Biochemist: The target is a bacterial HEPN domain-containing protein: MNPESHRRVAERIERSLAVCRDDDWEMQIEAAMLAGTHWANYALHRHGVSEHGADIVHTSMLVVNTLRKYSIVEPDVLRALGEIEELRPLFVRGDVEGGRAAARHALTLLQQIGERARRAG

The starting nanobody, numbered sequentially along its chain, is: QWQLVESGGGLVQAGGSLRLSCTASGRISSPLPMGWYRQTAGNEREWVAYILRKGALLYADSVKGRFTISRDNAKNTVYLQMNSLKPEDTAVYYCAAETLDQGSWNNKEMTWSWGQGTPVTVSS

Predicted structure:
Amino acid sequence: MNPESHRRVAERIERSLAVCRDDDWEMQIEAAMLAGTHWANYALHRHGVSEHGADIVHTSMLVVNTLRKYSIVEPDVLRALGEIEELRPLFVRGDVEGGRAAARHALTLLQQIGERARRAG
Amino acid sequence: QWQLVESGGGLVQAGGSLRLSCTASGRISSPLPMGWYRQTAGNEREWVAYILRKGALLYADSVKGRFTISRDNAKNTVYLQMNSLKPEDTAVYYCAAETLDQGSWNNKEMTWSWGQGTPVTVSS
């Protein structure tokens, strides 16, 4: 997907997040993961380190050398995206207490990813 | 197998501080998601704080700003620094760690290992 398409989708998801309630934490975490993934791909395409046909879906699916290569260019983006991914087994697929706090954290991470990704280029 | 050993509980005056420790003994190949829960008599355990595998810190609203969770990976130890303690913080505090990697989307149950608990009493 080209960088501009990633940016448009990420921004559309972020507008939808602005109307979520505090008790919609599963949806907030999932949307933060989706928007964060689009921002990460936007940044990596803008740096020229990833092809438009080789988008990240999950950081956990990347082979070690690719993850290292991308983390050299955008370490904070990749770390923050991985942190959002970590919330999903506990608070989206699991029934662990603390979902509101987890969603607030996911939204903070998304904001950081977006701010950094917008500077990529 | 590995075990959780808690320490640091005790009696403290309101406004005071305590630091709880929880050491995971045994073989651990990577940081585990770990956290603290607390329980008063006749009530269910309530969540207090988590520290996640990649270092994310999460707090219950009732303790945010007063409690700080941290981890020393070299010692496999998680700490709960409790400041500005109130009588309502009186409880038995339990350390918990996730014993299985739950990265698969189709695993819907979390498995926690629990410590024995360390009692904390905050007197007015």

Structural biologist: All structures and binding effects here are predicted; none is measured.

Biochemist: In the binder's CDR2, Tyr50 touches target Phe91 and Val96 and hydrogen-bonds to the Glu97 backbone, while Leu52 rests against target Glu86. Is binding better after Y50F/L52E, or not?

Structural biologist: Not. It's predicted to be far worse, with no reliable bound arrangement. Placing a carboxylate beside target Glu86 may cause repulsion, but the two substitutions can't be judged separately.

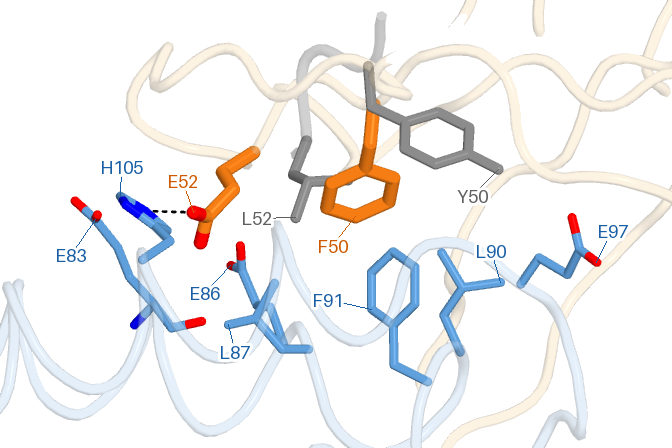
Y50F/L52E near target Glu86, Phe91 and Glu97, with old side chains gray, new ones orange and target residues blue. Only one of the repeated predictions is pictured each time, with dashes for its possible hydrogen bonds; some don't hold up in repeat predictions, and the text doesn't count them.

Biochemist: Binder Leu52 meets target Glu86, and Trp112 in CDR3 meets target Val96. Explain what L52M/W112M does to binding.

Structural biologist: It greatly impairs predicted binding. No convincing complex emerges, so there are no new contacts to explain why. Flexible methionines may replace the branched and aromatic shapes poorly.

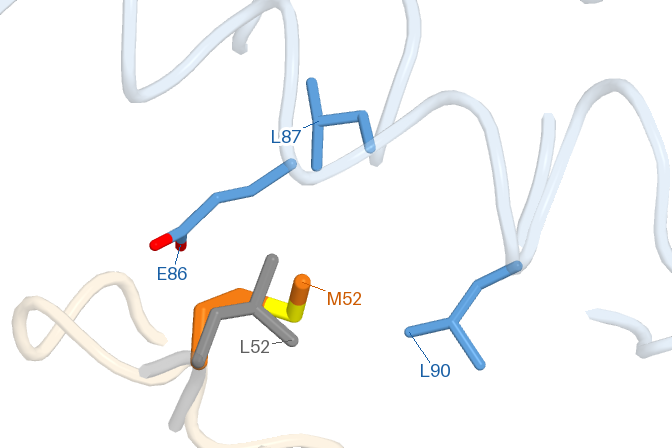
L52M beside target Glu86, Leu87 and Leu90.

Biochemist: Lys54 in CDR2 touches target Gly82 and Glu86, hydrogen-bonding to the latter through its own backbone. Trp105 in CDR3 has no lasting contact. How does K54S/W105R compare with the baseline?

Structural biologist: It probably outperforms it, and becomes the new baseline. Ser54 keeps the backbone bond and adds a side-chain hydrogen bond to target Glu86, while Arg105 makes no persistent contact. A small hydroxyl plausibly suits that carboxylate, though either substitution could contribute.

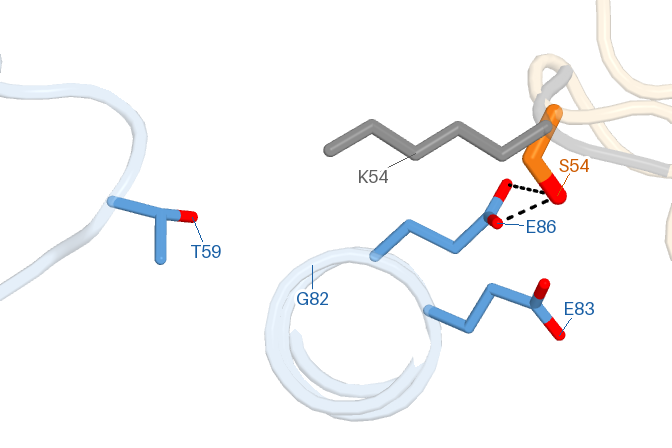
K54S with target Gly82, Glu83 and Glu86.

Biochemist: Met110 in CDR3 lies against target Pro89 and Leu90. How does M110I alter the interaction?

Structural biologist: It leaves the predicted interaction essentially unaltered, so Met110 stays. Isoleucine touches target Leu90 and Val96, apparently trading one hydrophobic contact for a comparable one.

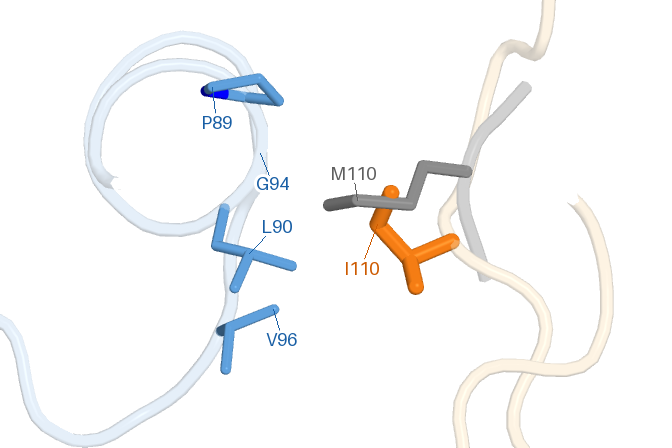
M110I with target Pro89, Leu90 and Val96.

Biochemist: Pro33 in CDR1 sits against target Leu90. Would P33E help or hurt?

Structural biologist: Hurt, and badly, in the prediction. Glu33 loses that contact and lies close to target Glu86. Like-charge repulsion in place of hydrophobic packing is the likely cost.

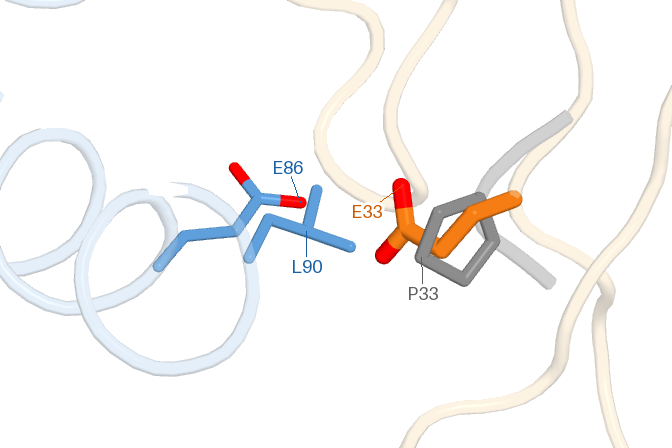
P33E near target Glu86 and Leu90.

Biochemist: From that same proline against target Leu90, what does P33L do to affinity?

Structural biologist: Raises it, as modelled, and Leu33 joins the baseline. It still touches target Leu90, and now binder Leu32 does too. Fuller hydrophobic cover there seems to outweigh changes elsewhere: binder Trp47 loses its backbone bond to target Glu97, binder Met110 leaves target Pro89, and binder Lys64 approaches the target's like-charged Arg104.

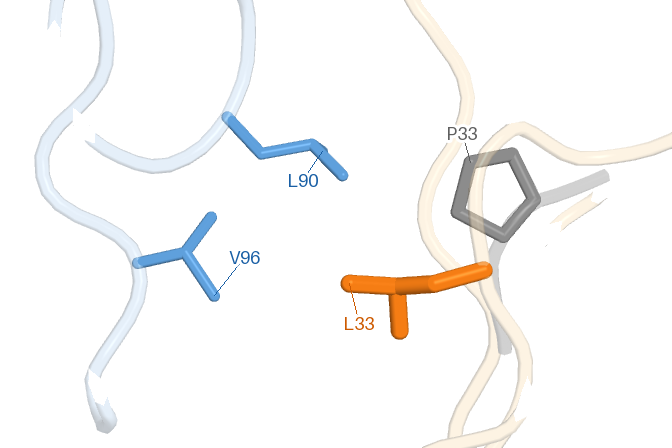
P33L with target Leu90 and Val96.

Biochemist: Leu100 in CDR3 has no consistent contact with the target. Is binding better after L100F, or not?

Structural biologist: Not better; predicted binding is about unchanged. Phenylalanine finds no stable partner either, so its ring presumably has nothing to add. Leu100 stays.

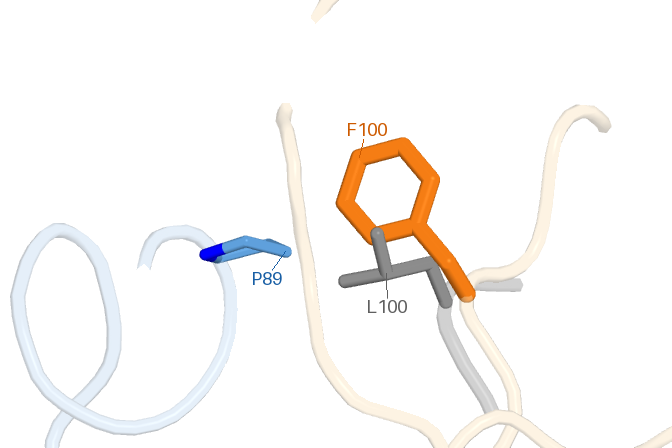
L100F shown with target Pro89.

Biochemist: Binder Tyr50 touches target Phe91, Val96 and Glu97. Binder Leu52 and Arg53 meet target Glu86, through packing and a backbone hydrogen bond respectively. Explain what Y50R/L52D/R53K does to binding.

Structural biologist: It severely impairs computed binding, and the nanobody can't be placed with confidence. Asp52 may repel target Glu86, and Arg50 would bring charge to a largely hydrophobic patch, but neither effect is isolated.

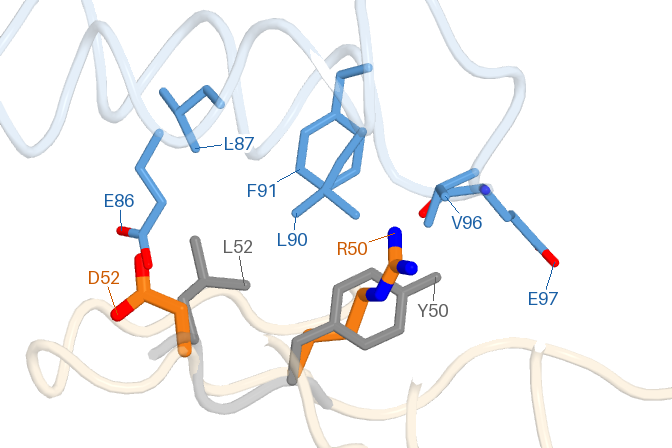
Y50R/L52D laid onto the baseline's pose, near target Glu86, Phe91, Val96 and Glu97.

Biochemist: Leu58 in CDR2 nestles among target Phe91, Ala102 and His105. Evaluate L58W against the baseline.

Structural biologist: It probably underperforms it by a wide margin, with no dependable binding geometry. The indole is likely too large for the space that leucine fills against the target's helices.

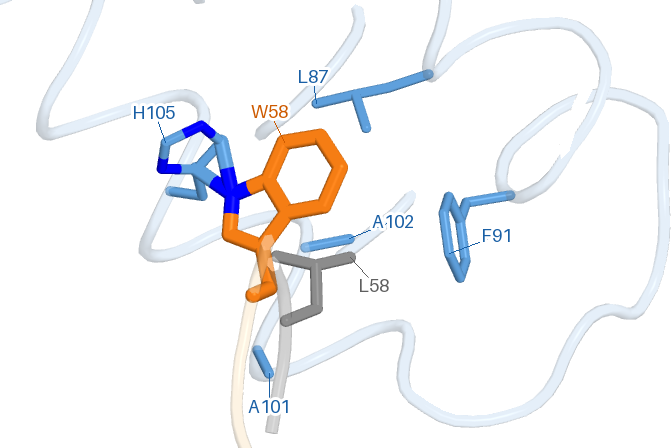
L58W among target Phe91, Ala102 and His105.

Biochemist: Take binder Tyr50 again, against target Phe91, Val96 and Glu97, and binder Leu52 and Arg53, at target Glu86. How does Y50R/L52N/R53N alter the interaction?

Structural biologist: The predicted interaction is sharply diminished, leaving no trustworthy complex. Position 52 is neutral this time, so repulsion there can't be the whole story. Losing hydrophobic side chains at 50 and 52 may matter, although Asn53 could share the blame.

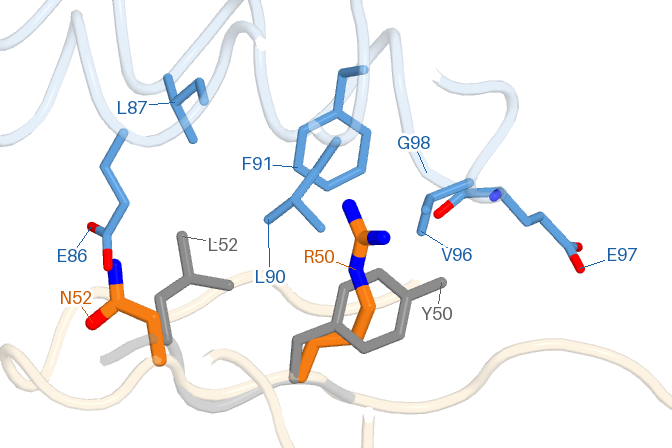
Y50R/L52N laid onto the baseline's pose, near target Glu86, Leu90, Phe91 and Val96.

Biochemist: The backbone of binder Arg53 bonds to target Glu86, Ala56 in CDR2 touches target His105, and Glu98 in CDR3 grazes target Leu90. Would R53Q/A56T/E98L help or hurt?

Structural biologist: Help, by prediction, and all three enter the baseline. Gln53 and Thr56 keep their predecessors' contacts, while Leu98 only brushes target Leu90 and Val96. Binder Leu52 gains contact with Leu90 as binder Met110 loses it, and binder Lys64 is no longer close to target Arg104. Removing a charge beside a hydrophobic patch may help, but no single substitution can take the credit.

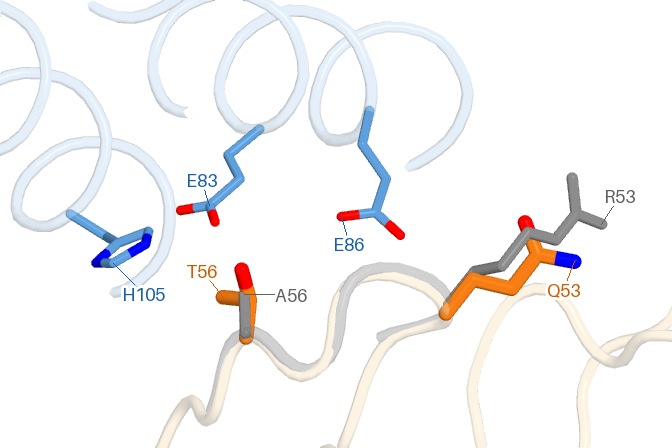
R53Q/A56T with target Glu83, Glu86 and His105.

Biochemist: Binder Thr56 touches target His105, binder Leu58 meets target Phe91, Ala102 and His105, and binder Leu98 skims target Leu90 and Val96. What does T56V/L58I/L98I do to affinity?

Structural biologist: Nothing meaningful; expected affinity holds steady, and the baseline stands. Val56 adds target Glu83, Ile58 exchanges target His105 for Ala101, and Ile98 settles against target Leu90. These similarly sized side chains seem to redistribute the packing without improving it.

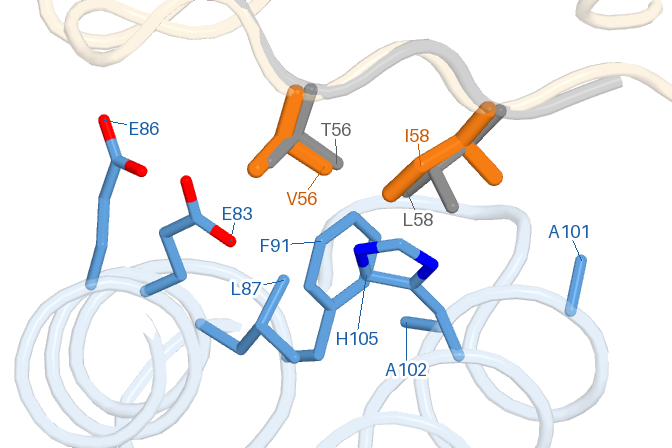
T56V/L58I with target Glu83, Phe91, Ala101, Ala102 and His105.

Biochemist: Binder Leu33 touches target Leu90, while binder Tyr50 and Leu58 both meet target Phe91. Is binding better after L33I/Y50F/L58F, or not?

Structural biologist: Not. It's computed to be far worse. Ile33 touches target Leu90 and Val96, and Phe50 retains only Val96, losing the hydrogen bond to target Glu97. Phe58 adds target Leu87 and Ala101, while binder Trp47 loses Ala101. A larger ring at 58 may disturb its neighbors despite its extra contacts, though the other substitutions could also be responsible.

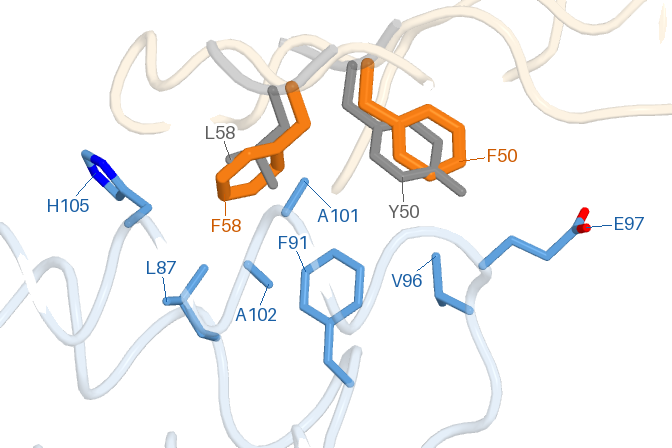
Y50F/L58F with target Leu87, Phe91, Val96, Glu97 and Ala101.

Biochemist: With binder Leu33 on target Leu90, and binder Tyr50 on target Phe91, Val96 and Glu97, how does L33V/Y50V compare with the baseline?

Structural biologist: It probably matches it, and isn't carried forward. Val33 keeps target Leu90, Val50 makes no lasting contact, and binder Lys64 nears target Arg104 again. The contacts don't explain this tolerance. It does suggest that losing the tyrosine's hydrogen bond is not enough to account for the poor results of other variants at 50.

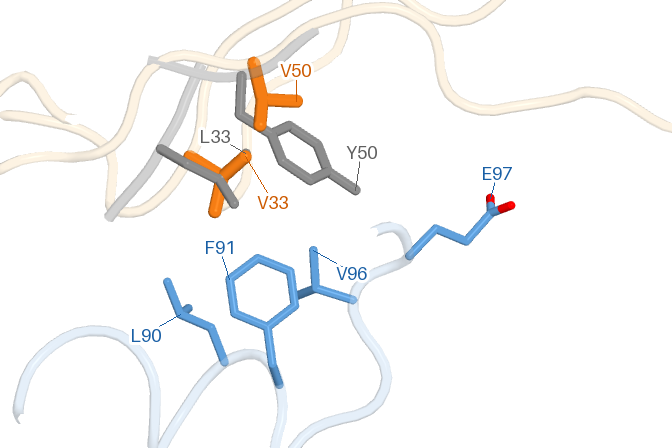
L33V/Y50V with target Leu90, Phe91, Val96 and Glu97.

Biochemist: Binder Gln53 and Ser54 hydrogen-bond to target Glu86, and binder Leu58 lies among target Phe91, Ala102 and His105. How does Q53R/S54Y/L58W alter the interaction?

Structural biologist: The modelled interaction is greatly diminished, with no credible bound structure. Trp58 is the main suspect, since it is damaging alone in an earlier baseline. Tyr54 may also be too bulky to reproduce serine's side-chain bond.

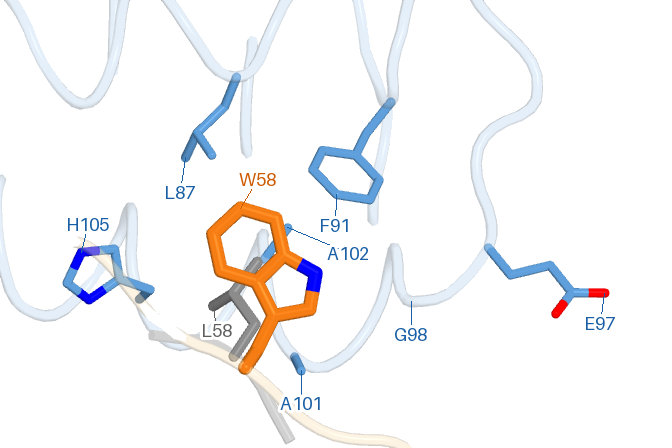
L58W with target Leu87, Phe91, Ala101, Ala102 and His105.

Biochemist: Which variant is best overall?

Structural biologist: The one carrying P33L/R53Q/K54S/A56T/E98L/W105R. It has a confidently modelled interface and is predicted to bind far better than the start: QWQLVESGGGLVQAGGSLRLSCTASGRISSPLLMGWYRQTAGNEREWVAYILQSGTLLYADSVKGRFTISRDNAKNTVYLQMNSLKPEDTAVYYCAALTLDQGSRNNKEMTWSWGQGTPVTVSS

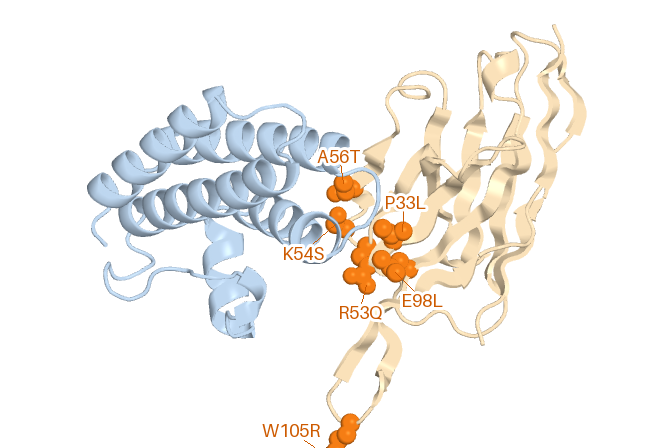
The whole final complex, with the target pale blue, the binder pale orange and side chains that differ from the start as orange spheres.

Biochemist: What does this target want from a binder?

Structural biologist: The predictions favor hydrophobic cover over target Pro89, Leu90, Phe91 and Val96. Binder Leu32, Leu33 and Leu52 gather around Leu90, while binder Met110 covers Pro89 and binder Trp112 covers Val96. Binder position 58, against Phe91, suits a medium aliphatic side chain such as leucine or isoleucine. Binder Tyr50 spans Phe91 and Val96, although valine is tolerated there alongside Val33.

They also favor hydrogen-bond donors for target Glu86: the binder's backbone at 53 and 54, plus a small hydroxyl at 54. Nearby, binder Thr56 rests on target His105. From the framework, Trp47 lies against target Glu97, Gly98 and Ala101, and Asp61 forms a salt bridge with target Arg104.

They disfavor glutamate at binder position 33 and tryptophan at 58. On weaker evidence, from combined substitutions, they also argue against phenylalanine at 58, arginine or phenylalanine at 50, and replacing Leu52 or Trp112.